Shaping a minibinder for a Parcubacteria Nudix hydrolase

The surface our binder covers, on a Nudix hydrolase domain-containing protein from the Parcubacteria group, has two parts: the target's first helix, and a neighboring patch of strands and loops bordered by charged side chains. Every structure and binding outcome we discuss is computed by a predictive model, not measured.

The target sequence is: MKYEYLKFKNDMKKTKKTIGLIIIFKDKEKCFTAALQMRGGFNTEKNKPETYKNASQLTVHGGINKKENEIEALLRETKEELGAKFAKIIELNKNKLIEVNRIKNDKISVVNFGLILTKIDLDKIKINKQTGGSLRLISKNEIRNIRELKPSEKTNGIADKNEIVMFSDDIEAVKLAFEKLTK

The starting binder sequence is: EIPLGGRQDDIEELDREQGRELVRFFRALAAAARKGEISREDAREFLADFEAEFNKLSPRTRRRVLREI

Predicted starting complex, target first:
């Protein structure tokens, strides 16, 4: 019993480690643009409506598994969410990844990366149909217009798909990615 | 505490994992108590710690834990 008790005490203290990715690209005639995801309407794994439907989120995010480093987790999550071809592009460009920010609270630690790619690179994205998500393109000129998500929007989501709405920590990460990658 | 709403899904996953750990711990505690393998003082301490961690869970996960113990 003492072993089970000590294991229990240790397990309840653990925090979850996560990564995120922000992809920026520039078309020839347009300003720098972030390629992010927009949350879908239904979660097929949970067989229920998705929370915060139509909110925008980072290009990729997810947990770091045991025995993975941050880059390994990033590549695995990218493959799962955006397909093997795009994950290979990230892998080939991994030395160009920058750390955008690193933050934590009592439950979660986060490291967000940024990367500049070409528009042709983005054509390799294949969004996983099980998430129901889609790409959201946000130009540098639009980042000041991003509205912060409200907790009351959890169940019903964002009514207007064209409105750019994000959690505040994701907004900050996107702003920092533009600042660091597009001086 | 810094809000990390962009990781809400990961926070909810951690909450569920902690719920599962609480169920496992309670079942081990109950088994040891039925066999007389723990003192009354130790059982009181373990249950108090169970309750403290249980009260930190979301309402949904607390209901799930109660169904499983």
């Amino acid at each position: 019993m003492k072993y089970e008790y000590l294991k229990f005490k240790n397990d309840m203290k653990k925090t979850k480690k996560t990564i995120g990715l922000i992809i920026i690209f520039k078309d020839k005639e347009k300003c720098f643009t972030a390629a992010l995801q927009m949350r879908g309407g239904f979660n097929t794994e949970k067989n229920k409506p998705e929370t915060y439907k139509n909110a925008s989120q980072l290009t990729v995010h997810g947990g770091i598994n045991k025995k993975e480093n941050e880059i390994e987790a990033l590549l695995r999550e990218t493959k799962e969410e955006l397909g093997a071809k795009f994950a290979k592009i990230i892998e080939l460009n991994k030395n160009k990844l920058i750390e955008v920010n690193r933050i934590k609270n009592d439950k979660i630690s986060v490291v967000n990366f940024g990367l500049i790619l070409t528009k042709i690179d983005l054509d390799k994205i294949k969004i996983n149909k099980q998430t129901g998500g889609s790409l959201r393109l946000i130009s540098k000129n639009e980042i000041r217009n991003i509205r912060e998500l409200k907790p009351s929007e959890k169940t019903n989501g964002i009514a207007d798909k064209n409105e750019i709405v994000m959690f505040s920590d994701d907004i900050e990460a996107v702003k920092l990615a533009f600042e660091k990658l597009t001086k | 505490e810094i809000p990390l709403g962009g990781r809400q899904d990961d926070i909810e996953e951690l909450d569920r994992e902690q719920g599962r750990e609480l169920v496992r711990f309670f079942r081990a505690l109950a088994a040891a108590a039925r066999k007389g393998e723990i003192s009354r003082e130790d059982a009181r301490e373990f249950l108090a710690d169970f309750e403290a961690e249980f009260n930190k869970l979301s309402p949904r996960t607390r209901r799930r834990v109660l169904r499983e113990i």

The binder has three helices. Its opening loop lays Leu4 against target Ile103, Ile108 and Val110, while its Arg7 hydrogen-bonds to target Thr18 and Asn112 and pairs with Asp170. Binder helices 1 and 2 meet the target's first helix. Each candidate is compared with the parent, the best design so far.

We begin with G6S, which leaves predicted binding about the same. In the opening loop, serine keeps glycine's backbone hydrogen bond to target Asp169, adds bonds to Asp169 and Asp170, and touches Phe167. Binder Arg7 loses its salt bridge to Asp170, perhaps cancelling the benefit. The parent stays.

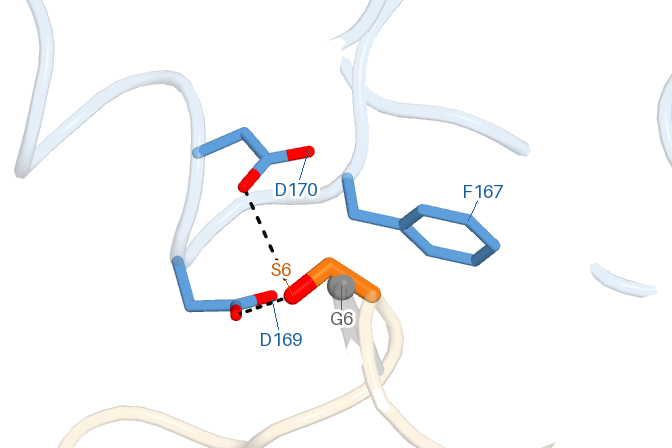
G6S beside target Phe167, Asp169 and Asp170, with the old side chain gray, the new one orange and target residues blue. In every panel, a dashed line is a polar contact in that particular model; the text counts only contacts that most of the models share.

At the same position, G6K gives a large predicted loss. Lysine reaches target His61, but the backbone bond to Asp169 disappears. Since serine is tolerated, the likely trouble is length, which the nearby acids fail to compensate for.

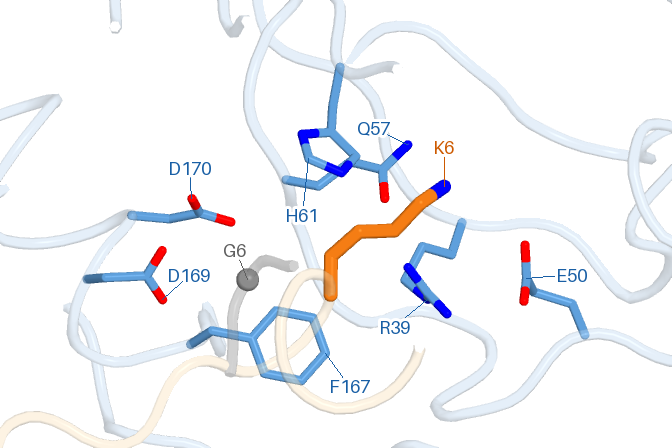
G6K with target Arg39, Glu50, His61, Phe167, Asp169 and Asp170.

P3V is computed to be neutral. Proline and valine alike only graze target Asp169, so this loop side chain seems to contribute little.

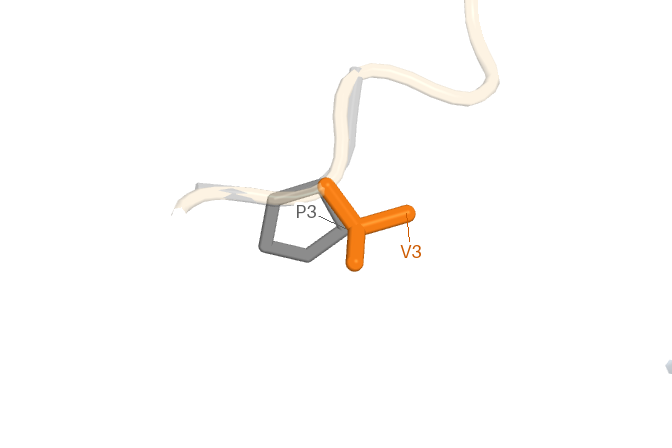
P3V, with no target residue near enough to draw.

R7Y+F25V is a far poorer predicted binder, and the model cannot place it reliably. In the parent, Arg7 holds a network of polar contacts, and Phe25 in helix 1 rests on target Met1, Tyr5 and Phe8. Tyrosine lacks the charge and valine the reach, but we cannot apportion the damage.

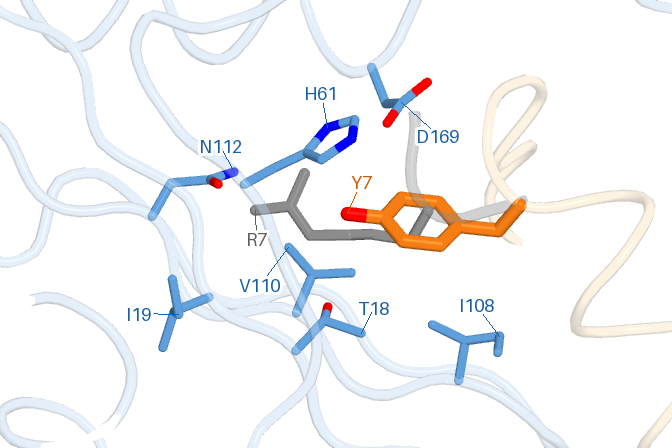
R7Y with target Thr18, Ile19, His61, Ile108, Val110, Asn112 and Asp169.

With E1Q, the score hardly moves. Glutamine at the binder's tip still touches target Asn105, and a hydrogen bond to Asp106 replaces a like-charge encounter. A chain end may be too mobile for this to matter.

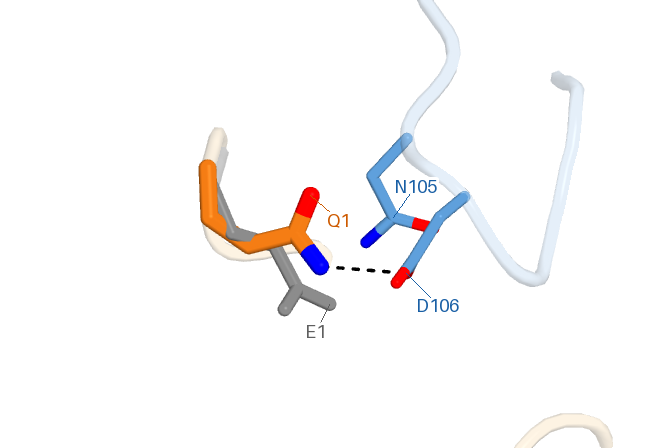
E1Q with target Asn105 and Asp106.

F46D, in helix 2, is computed to be unfavorable. Phenylalanine lies against target Met1 and Tyr5, whereas aspartate hydrogen-bonds to Tyr5 and pairs with Lys9. Binder Phe25 and Ala28 also lose Met1, suggesting that the new polar contacts cannot repay the lost hydrophobic packing.

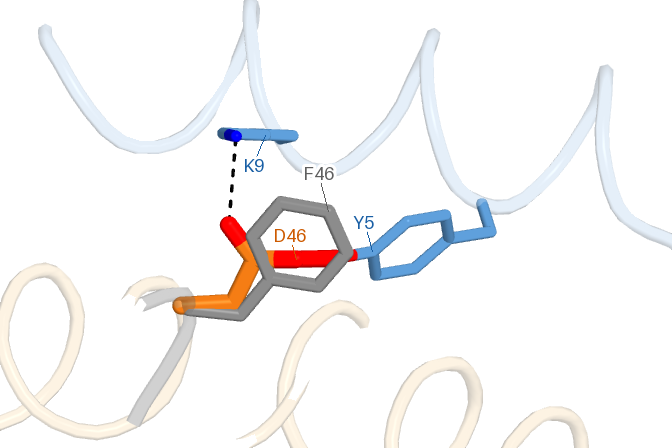
F46D with target Tyr5 and Lys9, the old binder overlaid on the new pose.

Next door, E45D makes no appreciable predicted difference. Glutamate only brushes target Tyr5, and the shorter aspartate has no lasting contact, so there seems little to lose.

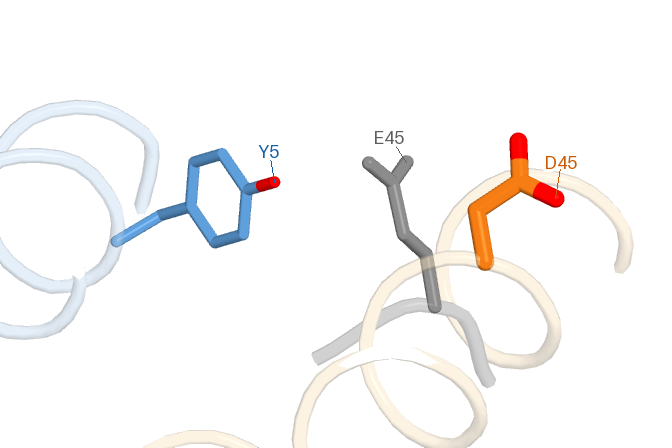
E45D with target Tyr5.

E45F brings a predicted gain. Phenylalanine settles against target Tyr5, and binder Phe25 picks up Glu4, although Ala28 and Ala32 let go of Met1. An aromatic ring plausibly covers tyrosine better than either acid can. This candidate becomes the parent.

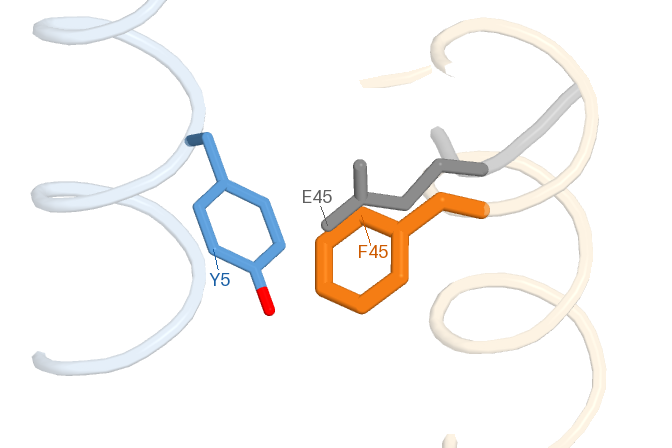
E45F with target Tyr5.

E21A, in helix 1, is superior by the score. Glutamate pairs with target Lys7 but also sits close to the negative Asp11. Alanine gives up the pair and still touches Asp11, which now forms a salt bridge with binder Arg24; binder Glu53 gains one with target Lys9. Relief of repulsion is a reasonable explanation, and we carry the replacement forward.

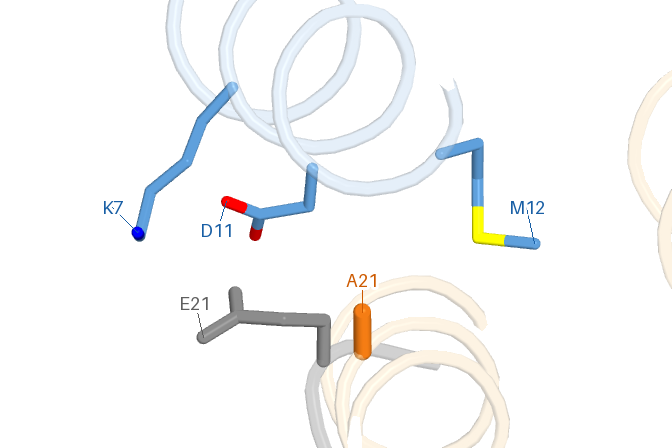
E21A with target Lys7, Asp11 and Met12.

R64A leaves the prediction essentially level. Neither side chain at this helix 3 position keeps hold of the target.

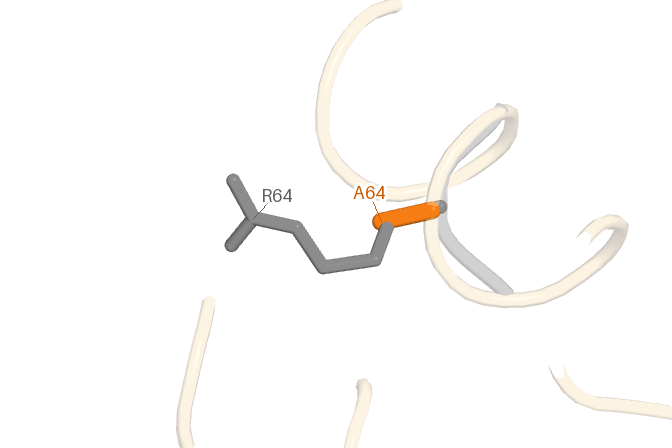
R64A, with no target residue within drawing range.

For E68A, the computed result is again a tie. This position, near the end of helix 3, is away from the interface before and after.

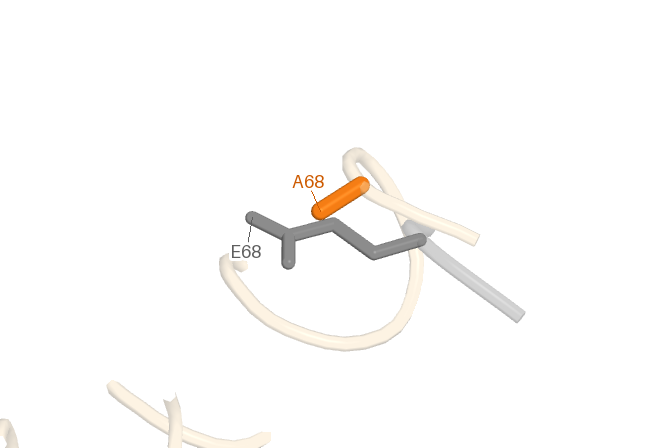
E68A, with no target residue close enough to show.

I2P+E68A scores about as the parent does. Proline loses isoleucine's contact with target Ile103 and its backbone bond to Asn105, while position 68 still touches nothing. Because E68A alone is neutral, those contacts at position 2 appear dispensable.

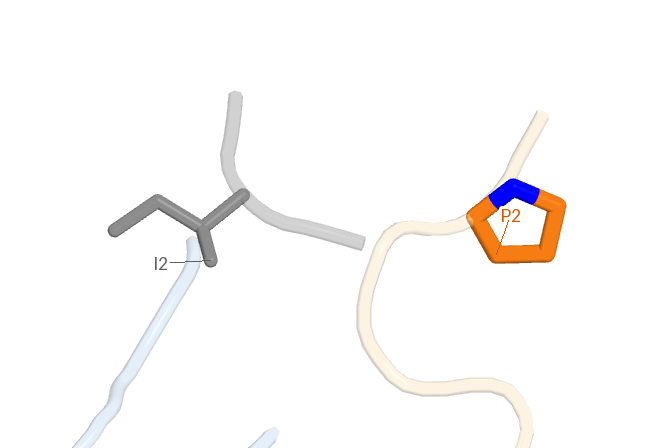
I2P, the old binder overlaid on the new pose, with no target residue near enough to draw.

R24Y yields neither a predicted gain nor a loss. In helix 1, arginine pairs with target Asp11 but sits near the positive Lys7; tyrosine merely skims Glu4 and Lys7. Removing an attraction and a repulsion together may balance out.

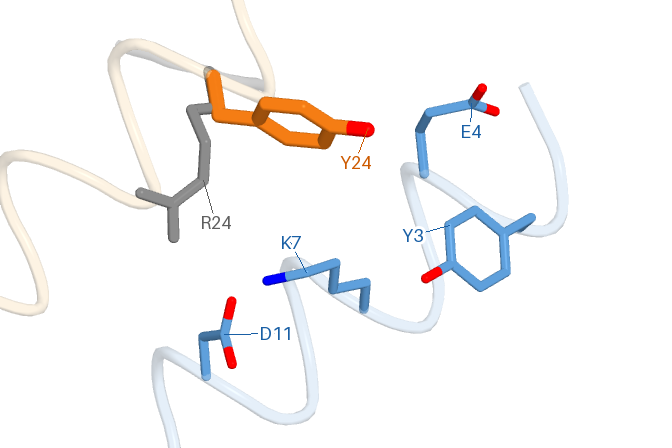
R24Y with target Tyr3, Glu4, Lys7 and Asp11.

F25P is inferior by the score. Phenylalanine spans target Met1, Glu4, Tyr5 and Phe8, and proline retains only Phe8. The lost coverage probably matters, and proline may also strain helix 1.

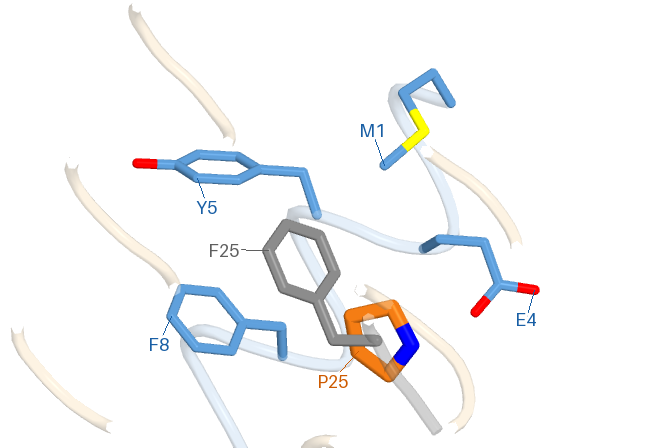
F25P with target Met1, Glu4, Tyr5 and Phe8.

I11T+L22A is a better predicted binder. Both replacements lie in helix 1. Threonine keeps isoleucine's contact with target Ile108, while alanine gives up leucine's packing on Phe8 and Met12, just grazing Phe8. Elsewhere, binder Asp10 takes over from Glu17 in pairing with target Lys16, Leu14 reaches Lys14, and Gln18 bonds to the backbone of Asp11. Smaller side chains may let the helix settle differently, but neither replacement can claim the credit alone. Both pass into the parent.

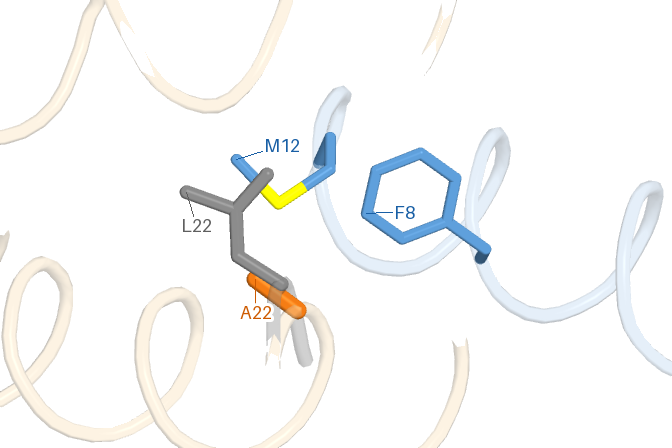
L22A with target Phe8 and Met12.

Q8D+F45E produces a predicted loss. Glutamine in helix 1 bonds to target Thr51 and lies against Tyr52 and Phe167. Aspartate keeps the bond, sheds the packing and pairs with Arg39, which binder Asp9 loses. Glutamate at 45 abandons target Tyr5. That undoes an earlier gain and probably contributes, leaving the effect of Q8D uncertain.

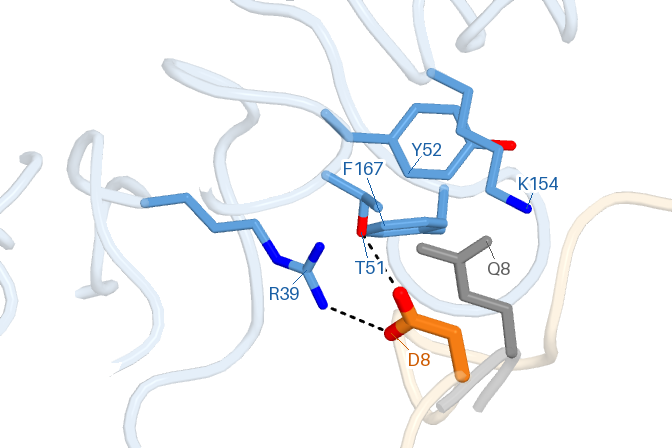
Q8D with target Arg39, Thr51, Tyr52, Lys154 and Phe167.

F25L+L29A is computed to be strongly unfavorable. Leucine at 25 holds only target Phe8, though alanine at 29 still touches Met1. The binder shifts, and its distant Gly5 and Gly6 lose their backbone bonds to Asp169. Trimming both helix 1 side chains seems to unseat the whole interface, though their shares are unknown.

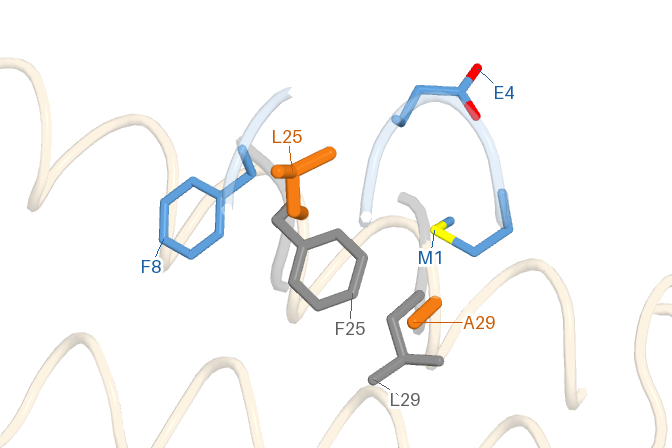
F25L+L29A with target Met1, Glu4 and Phe8, the old binder overlaid on the new pose.

L29I is an equivalent predicted binder. Isoleucine meets target Met1 as leucine does, so similar hydrophobic bulk appears to serve, and we keep the parent.

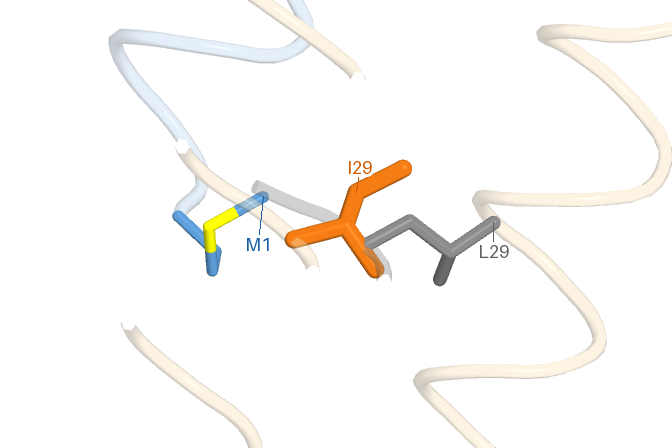
L29I with target Met1.

The best design overall carries I11T+E21A+L22A+E45F. It is a far better predicted binder than the start, with a confidently modelled interface.

Its sequence is: EIPLGGRQDDTEELDREQGRAAVRFFRALAAAARKGEISREDARFFLADFEAEFNKLSPRTRRRVLREI

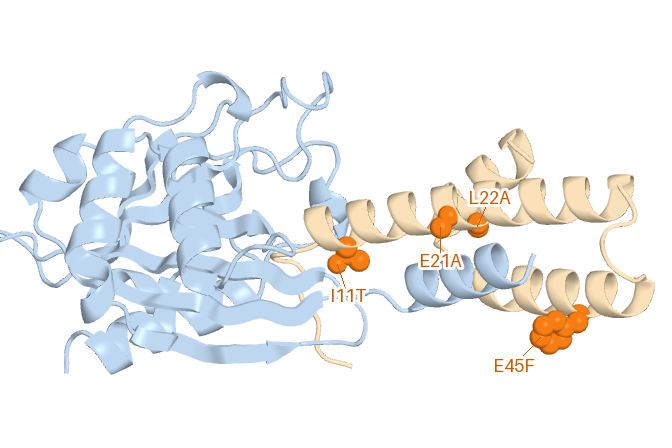
The whole final complex, with the target pale blue, the binder pale orange and side chains that differ from the start as orange spheres.

So what does this target want? Along its first helix, the predictions favor aromatic cover from binder Phe25, Phe45 and Phe46 over target Met1, Tyr5 and Phe8, supported by leucine or isoleucine at 29. They prefer alanine to glutamate at binder position 21, beside target Asp11, and favor threonine at 11 together with alanine at 22.

At the strand patch, the modelled interface rests on binder Leu4 for hydrophobic packing, Arg7 for its polar network, and a small residue at 6 whose backbone can reach target Asp169. Leu4 is never varied and Arg7 never alone, so their importance is inferred mainly from contacts. The binder's first three positions and the tested sites in helix 3 look permissive. The predictions argue against lysine at 6, shrinking Phe25, and trading the rings at 45 or 46 for acids, even when a new salt bridge is on offer.